# Mutating a minibinder against an IS110 family transposase

The target is an IS110 family transposase from Bacteroidota.

Target sequence: MKYIGIDIAKSSFVAAFPKGKGYTTATYKNDPNGIAIFLSKRDKCLDHCVLEATGNYGCLLVKMLLEADLSVSVINPKQIKHFTKVVNHITKTDKVDAELISLYGSKMEPKPYKMPLASIQALKQQKTLFAQLKKTIDNVL

Starting minibinder: HLSDEEMEFILKEIVIESIYEAVEKGQDIREAADKIMAVIEEEFPGMPEIVRSMREFLENVKSL

Predicted starting complex, target first:
């Protein structure tokens, strides 16, 4: 699985592609033509796109990724922020945002974007356990 | 009920949030990771595959 990190803005997005121990990056227009160019080079079986929820700018891209049957994860910006701060503390990296989002994908292995009913019911049952776990961790730190 | 993969993802998010908070307070990341691992081992004694996965994850966090 290749986790492609996407840093999206109003008129463009940057994609980071894992290559060896590093990344190659490319910039695409955030419109139907630019997204089609990005999609033309993707592999449905190997590629997993990861991006953060950044208001409305990602809506077209996510729609077109899903229509192309590509795996995509949309991540809470707070979780990307936490991950990035931890990584920067350890390695003093100069990675760009798209590369950090790709790294998040490879380490966290997020589920593809969808809304499973069973997961909603399981989440309700597990809410107290996760809150207690977080509290226990905080007490020892 | 959550799958093992869903559980591991949620646990990783909790761990990253806790380490971020510890680092913001000036705590050593390696010591924070070791304390967190001890909690996970204590809280999940019947789930050895999840515990093993989280141990590997926390060792990787120390070297991220």
């Amino acid at each position: 699985m290749k986790y492609i990190g996407i840093d999206i803005a109003k008129s463009s997005f940057v994609a980071a592609f894992p290559k060896g121990k590093g990344y190659t990056t490319a910039t695409y227009k955030n419109d139907p033509n630019g997204i089609a160019i990005f999609l033309s080079k993707r592999d449905k079986c190997l590629d997993h796109c990861v991006l953060e929820a950044t208001g409305n700018y990602g809506c077209l891209l996510v729609k077109m990724l899903l229509e192309a049957d590509l795996s995509v994860s949309v991540i809470n910006p707070k979780q990307i922020k936490h991950f990035t701060k931890v990584v920067n503390h350890i390695t003093k990296t100069d990675k760009v945002d798209a590369e950090l989002i790709s790294l998040y994908g490879s380490k966290m292995e997020p589920k593809p974007y969808k809304m499973p009913l069973a997961s909603i019911q399981a989440l309700k049952q597990q809410k107290t356990l996760f809150a207690q776990l977080k509290k226990t961790i905080d007490n020892v730190l | 009920h959550l799958s093992d993969e869903e559980m591991e993802f949620i646990l990783k998010e909790i761990v990253i949030e806790s380490i971020y908070e510890a680092v913001e307070k000036g705590q050593d990341i390696r010591e924070a990771a070791d304390k967190i691992m001890a909690v996970i081992e204590e809280e999940f004694p019947g789930m050895p595959e999840i515990v093993r996965s989280m141990r590997e994850f926390l060792e990787n966090v120390k070297s991220l």

All structures and outcomes described here are computed predictions, and none has been checked by experiment.

## Binder side chains near the target's Met108 and Leu133

Trial 1 introduces F9E and F44E into the starting design, the first parent, and predicted affinity falls. In the parent, the binder's Phe9, on helix 1, lies against the target's Met108 and Pro110, while its loop residue Phe44 rests on the target's Leu133. The variant cannot be placed reliably on the target. Charged carboxylates are probably poor substitutes for aromatic rings on these nonpolar surfaces, though either mutation could be responsible.

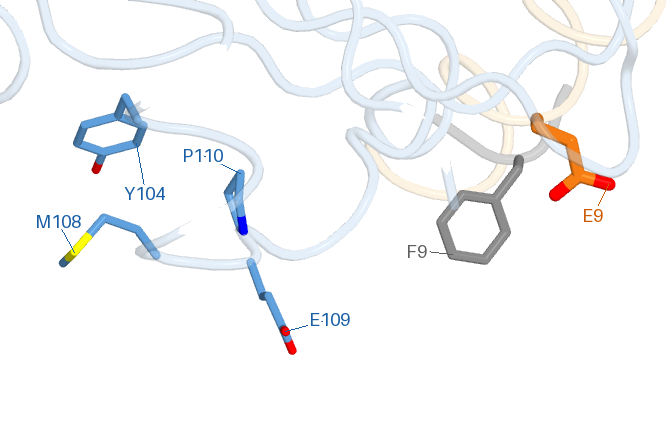
F9E beside the target's Tyr104, Met108, Glu109 and Pro110, with the old side chain in gray, the new one in orange and target residues in blue. In every panel, a dashed line is a polar contact in that particular model; the discussion ignores those that don't recur across predictions.

Trial 2 pairs E13S with F57Y and is predicted to be deleterious. The binder's Glu13, on helix 1, hydrogen-bonds to the target's Tyr104 and touches its Gln79 and Met108. The binder's Phe57, on helix 3, meets the same methionine. No dependable binding arrangement emerges for the variant. Serine may be too short to replace glutamate, or the tyrosine hydroxyl may sit poorly beside a methionine.

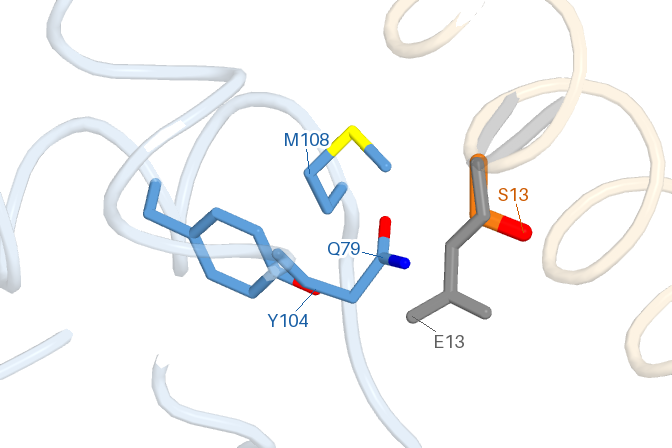
E13S, overlaid on the parent's pose, with the target's Gln79, Tyr104 and Met108.

With A22R and F57A in trial 3, computed binding goes down. The binder's Ala22, on helix 1, only grazes the target's Leu141, and the variant's position is too uncertain to show where an arginine would go. Alanine at binder position 57 removes the ring that covers the target's Met108. Lost packing is a plausible cause, but so is the long, charged side chain added at position 22.

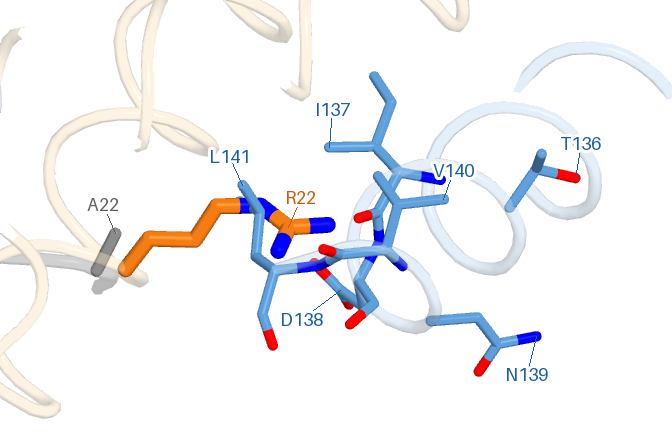
A22R, overlaid on the parent's pose, with target residues Thr136 through Leu141.

Trial 4, K12L with E43M, underperforms in silico. In the parent, Lys12 on helix 1 leans on the target's Met108, and the binder's Glu43, on helix 2, lies against the target's Leu133. Hydrophobic replacements might seem to suit both neighbors, yet the model finds no convincing placement for the variant. The contacts do not explain this result.

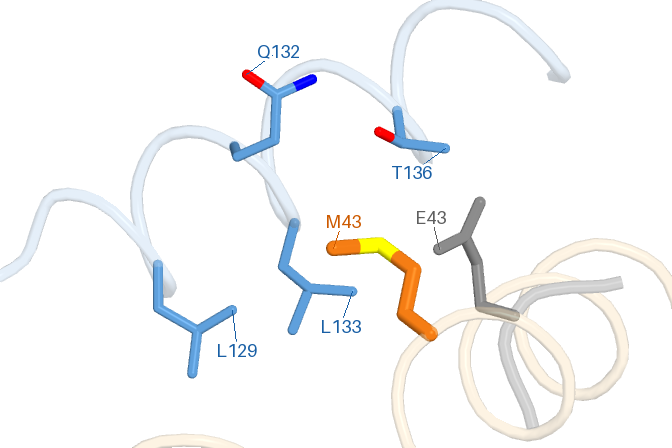
E43M near the target's Leu129, Gln132, Leu133 and Thr136.

Trial 5 makes K12F alone, which is expected to hurt. The lysine's contact with the target's Met108 gives way to an ill-defined complex. A rigid, bulky ring may fit this spot less well than an aliphatic chain does. The starting design remains the parent.

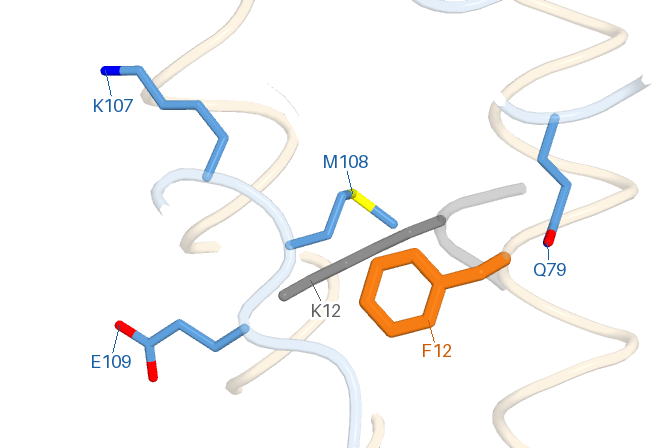
K12F with the target's Gln79, Lys107, Met108 and Glu109.

## The surface around the target's Gln79 and Phe83

In trial 6 the mutation is I16M, and predicted affinity rises sharply. The binder's Ile16, on helix 1, touches the target's His82, Phe83 and Met108. Methionine keeps the histidine and phenylalanine as partners and trades the target's Met108 for its Gln79. Being longer than isoleucine and unbranched, it may follow this surface more easily and let the helix settle differently.

Changes elsewhere support that reading. The binder's Glu6 and Phe9 now reach the target's Leu123, and Phe9 also meets the target's Asn76. Meanwhile the binder's Glu13, Tyr20 and Ile29 lose touch with the target's Gln79, His82 and Ile90, respectively. A modest substitution can thus rearrange contacts well beyond its own site. The I16M design becomes the parent.

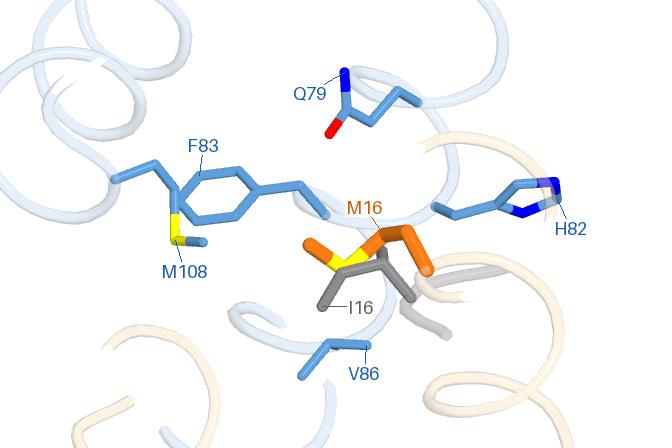
I16M among the target's Gln79, His82, Phe83, Val86 and Met108.

Trial 7 tests L64F, and computed binding goes down steeply. In the current parent, the C-terminal Leu64 sits against the target's Phe83 and Lys107. Phenylalanine keeps the target's Phe83, leaves its Lys107 and picks up its Val86 and Met108. These look like reasonable hydrophobic partners, so the contacts alone do not account for the loss.

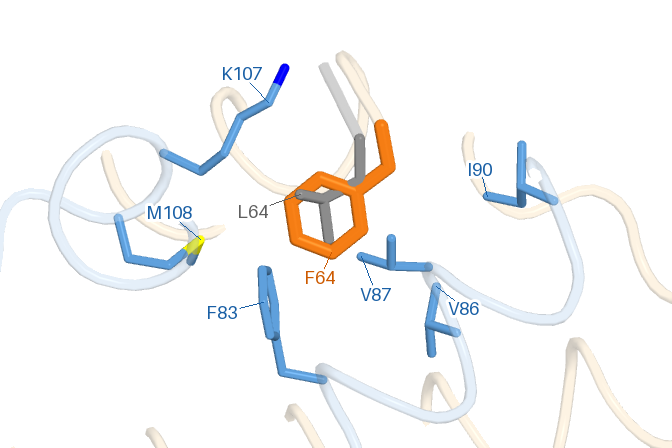
L64F with the target's Phe83, Val86, Val87, Ile90, Lys107 and Met108.

F57V, in trial 8, is predicted to be strongly deleterious. The parent's Phe57 spans the target's Gln79 and Met108, whereas the valine variant has no trustworthy bound position. Valine is still hydrophobic, so size and shape probably matter here, and its branching near the backbone may also suit helix 3 poorly.

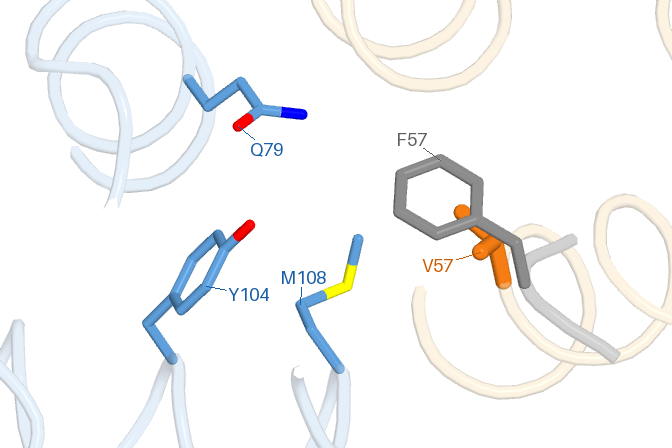
F57V beside the target's Gln79, Tyr104 and Met108.

## The target's Asn76 and the contacts on either side

Trial 9 combines E13Y with M16H, and predicted affinity falls a long way. Since I16M, the binder's Glu13 has had different partners: it hydrogen-bonds to the target's Asn76, lies along its Lys78 and forms a salt bridge with its Lys127. Tyrosine removes the charge, while histidine puts a polar ring where the binder's Met16 meets the target's Gln79, His82 and Phe83. Either could explain why the variant cannot be positioned with any certainty.

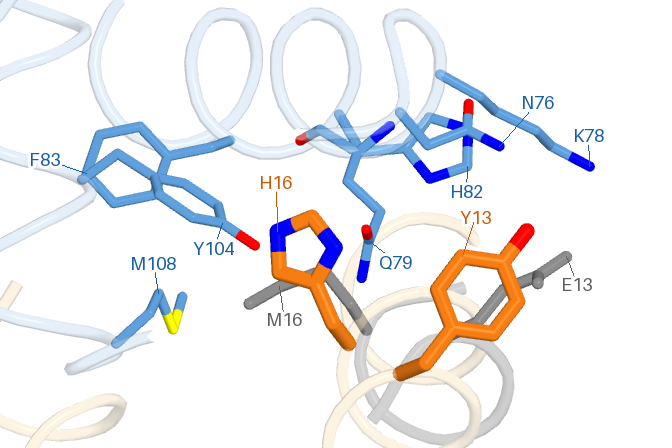
M16H and E13Y with target residues including Asn76, Lys78, Gln79, His82 and Phe83.

The single mutation of trial 10, F9T, is expected to hurt badly. The parent's Phe9 nestles among the target's Asn76, Tyr113, Ile120 and Leu123, and with threonine the modelled complex becomes unreliable. A small polar side chain probably cannot fill this largely nonpolar site.

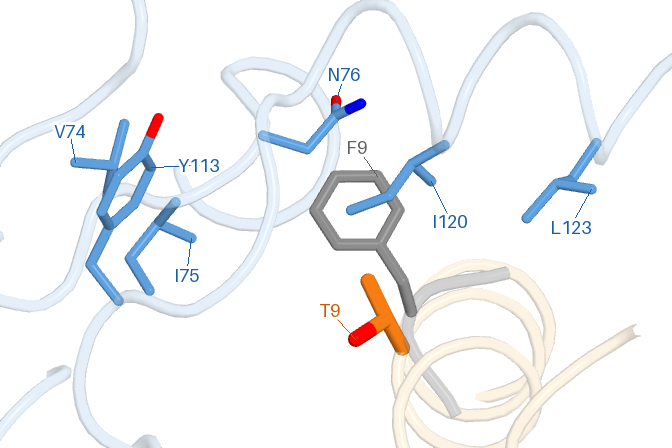
F9T surrounded by the target's Val74, Ile75, Asn76, Tyr113, Ile120 and Leu123.

Trial 11 applies E13M and M16I and greatly underperforms in silico. Methionine at binder position 13 cannot reproduce the polar bonds to the target's Asn76 and Lys127, and isoleucine at position 16 undoes the mutation that brought that side chain to the target's Gln79. No clear binding mode remains. Given trial 6, the reversion alone might suffice, so this pair says little about position 13.

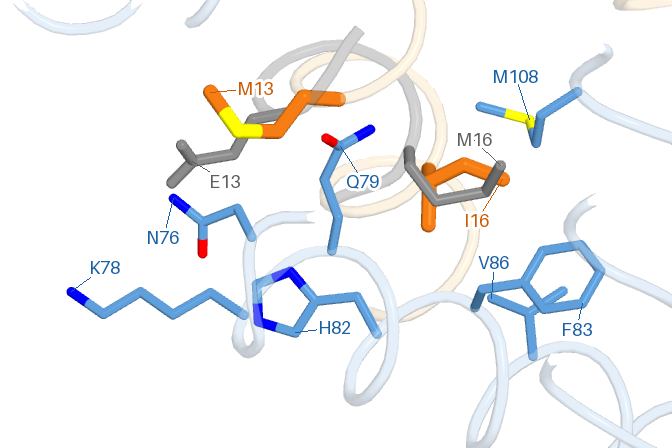
M16I and E13M with target residues including Asn76, Lys78, Gln79, His82 and Phe83.

Trial 12 changes only E13Q, and computed binding drops far below the parent's. Glutamine has nearly the shape of glutamate and could in principle still hydrogen-bond to the target's Asn76, but it cannot form a salt bridge with the target's Lys127. The variant finds no settled placement, which suggests that the negative charge itself matters beside the target's lysines.

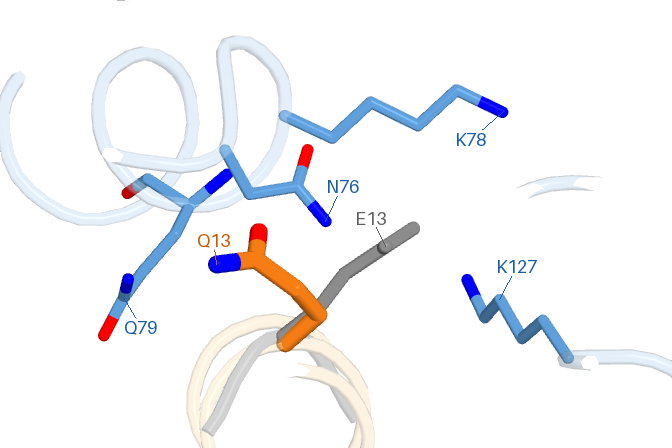
E13Q, overlaid on the parent's pose, with the target's Asn76, Lys78, Gln79 and Lys127.

In trial 13, I36V is predicted to be highly deleterious. The binder's Ile36, on helix 2, presses against the target's Ile137 and Leu141. Valine is only a methylene group smaller, yet the model can no longer place the binder securely. This hydrophobic contact may depend on a close fit, although the size of the loss is hard to explain from contacts alone.

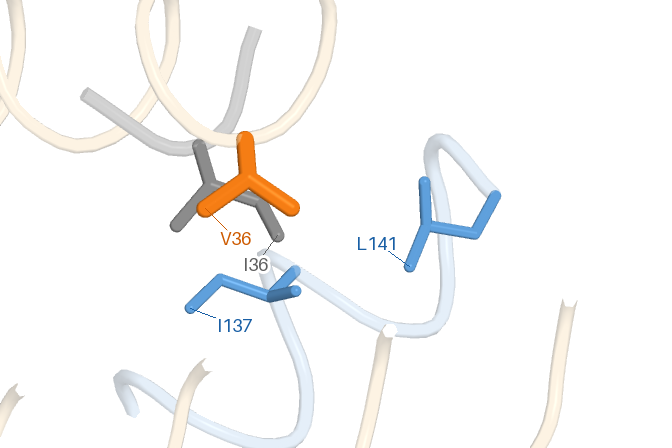
I36V facing the target's Ile137 and Leu141.

Trial 14 tries F9M, and predicted affinity falls sharply. The parent's ring lies among the target's Asn76, Tyr113, Ile120 and Leu123, while the methionine variant yields no credible complex. Together with F9T, this suggests that the site favors a broad, flat ring and that hydrophobicity is not enough.

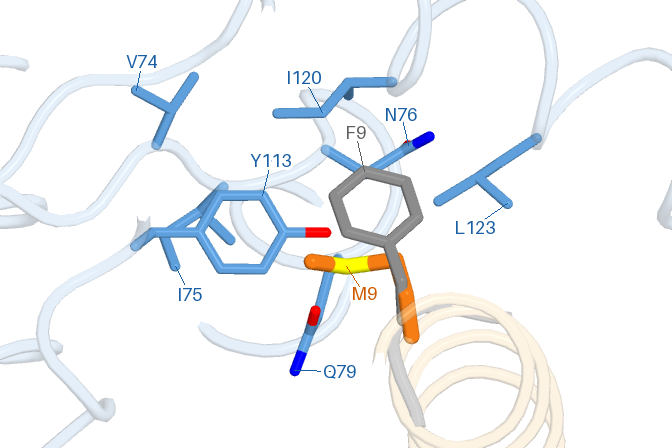
F9M with target residues including Asn76, Gln79, Tyr113, Ile120 and Leu123.

## The target's Met108 to Lys111 stretch and its Asn76 site

Trial 15 brings R52S and F57D together, a pair expected to hurt severely. The binder's Arg52, on helix 3, lies near the target's Lys111, so serine might relieve some repulsion. Aspartate, however, replaces the binder's Phe57 ring with a short, charged group beside the target's Gln79 and Met108. The variant's placement is unresolved. Every replacement tried at position 57 appears in a losing design, making F57D the likelier cause, though it is not tested alone.

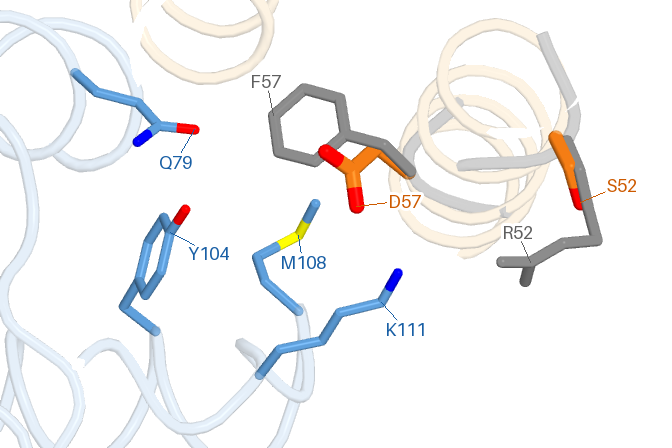
F57D and R52S, overlaid on the parent's pose, with the target's Gln79, Tyr104, Met108 and Lys111.

Trial 16 combines F9Y with E56Y, and computed binding goes up. The binder's Tyr9 stays against the target's Asn76 and touches its Leu117 in place of Tyr113, Ile120 and Leu123. Unlike threonine or methionine, it preserves the aromatic ring. On helix 3, the binder's Glu56 has no lasting target contact, whereas Tyr56 rests on the target's Glu109 and hydrogen-bonds to it. Swapping an acid for a hydrogen-bond donor near a glutamate makes chemical sense, but the gain cannot be assigned to either mutation. Both are carried into the new parent.

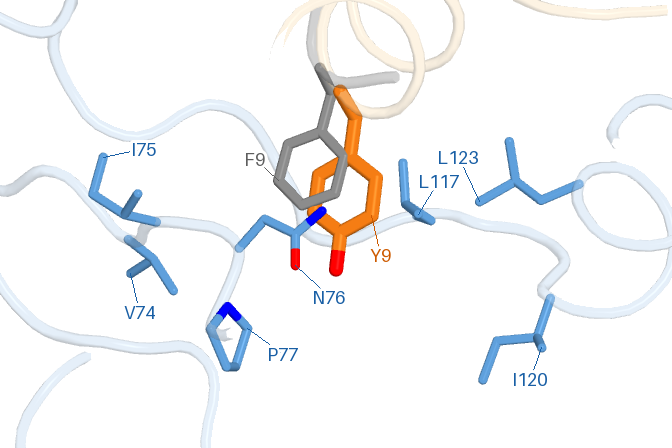
F9Y with target residues including Asn76, Pro77, Leu117, Ile120 and Leu123.

Trial 17 makes E13Y on its own and underperforms in silico by a wide margin. In this parent, Glu13 hydrogen-bonds to the target's Asn76 and touches its Lys78, without the salt bridge to its Lys127. Even so, tyrosine leaves the complex poorly defined. As with E13Q, losing an acid near the target's lysines is a likely cause, and the ring's bulk may add to it.

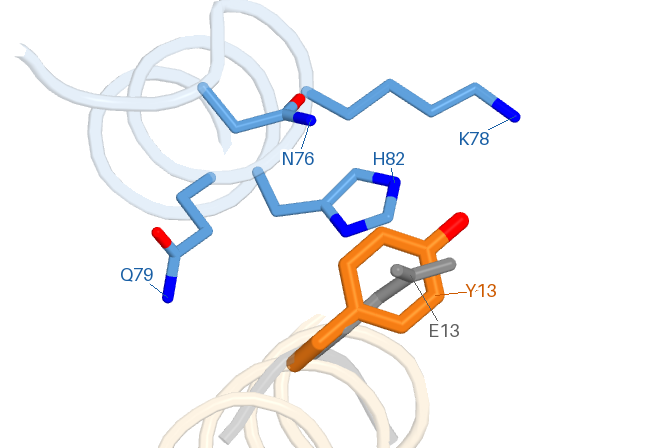
E13Y beside the target's Asn76, Lys78, Gln79 and His82.

Trial 18 pairs K12L with N60K and is predicted to be beneficial. The binder's Asn60, on helix 3, touches the target's Met108 and hydrogen-bonds to its backbone. Lys60 gives up that bond, stays against the methionine and forms a salt bridge with the target's Glu109. At binder position 12, leucine only brushes the target's Gln79, as lysine does in the parent.

Elsewhere, the binder's Ile10 gains contact with the target's Lys127, and the binder's Glu13 regains its salt bridge to that lysine. The binder's Tyr56 loses its earlier hydrogen bond to the target's Glu109, although the resulting complex shows one to that residue's backbone. The new charge pair is an appealing explanation, especially as K12L also appears in the losing trial 4, but the parents differ and neither mutation is isolated. Both are kept.

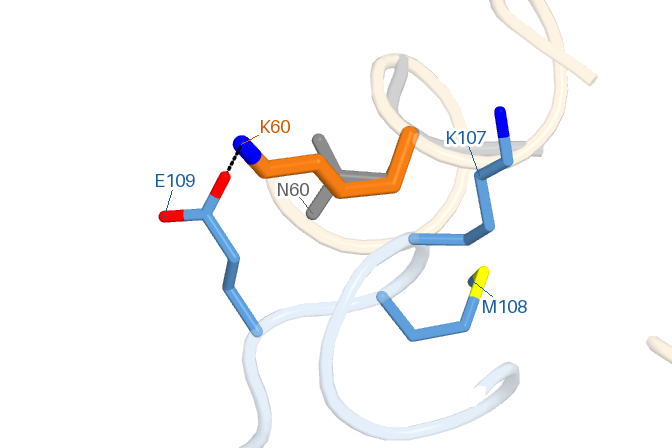
N60K with the target's Lys107, Met108 and Glu109.

## The whole interface

The design from trial 18 is the best overall. It carries F9Y, K12L, I16M, E56Y and N60K, its interface is modelled with confidence, and its predicted binding is far better than the starting design's.

Final minibinder: HLSDEEMEYILLEIVMESIYEAVEKGQDIREAADKIMAVIEEEFPGMPEIVRSMRYFLEKVKSL

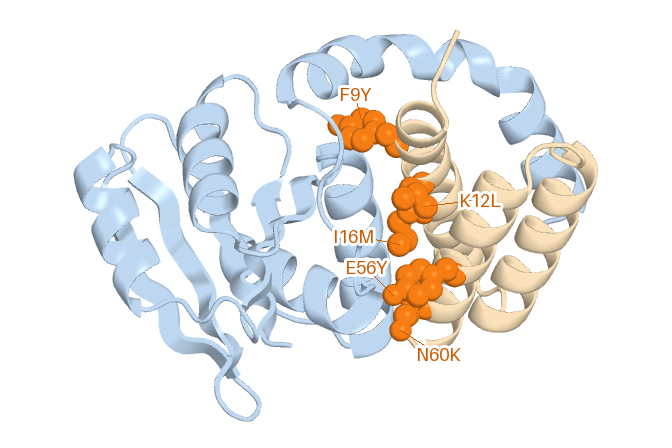
The whole final complex, with the target in pale blue, the binder in pale orange and the side chains that differ from the start as orange spheres.

On the binder's helix 1, the predictions favor an aromatic ring at position 9, against the target's Asn76, Ile120 and Leu123. They favor glutamate at binder position 13, near the target's Asn76, Lys78 and Lys127, and flexible methionine over isoleucine at binder position 16, against the target's Gln79, His82 and Phe83. Single mutations support each of these preferences. The binder's Met7, Ile10, Leu11 and Ile14 also gather around the target's Phe130, though no trial probes them.

On helix 2, the predictions favor a full-sized isoleucine at binder position 36, facing the target's Ile137 and Leu141. On helix 3 they favor phenylalanine at position 57, over the target's Gln79 and Met108, with leucine beyond it at position 64. The binder's Tyr56 and Lys60 offer the target's Glu109 a hydrogen-bond donor and a positive charge, but their support comes only from paired mutations.

The binder changes to avoid, by these predictions, are removing the ring at position 9 or 57, neutralizing position 13, shortening position 36, and placing phenylalanine at position 12 or 64. In the models, this target rewards side chains of the right shape on its nonpolar patches and complementary charges beside them, more than it rewards added hydrophobic bulk.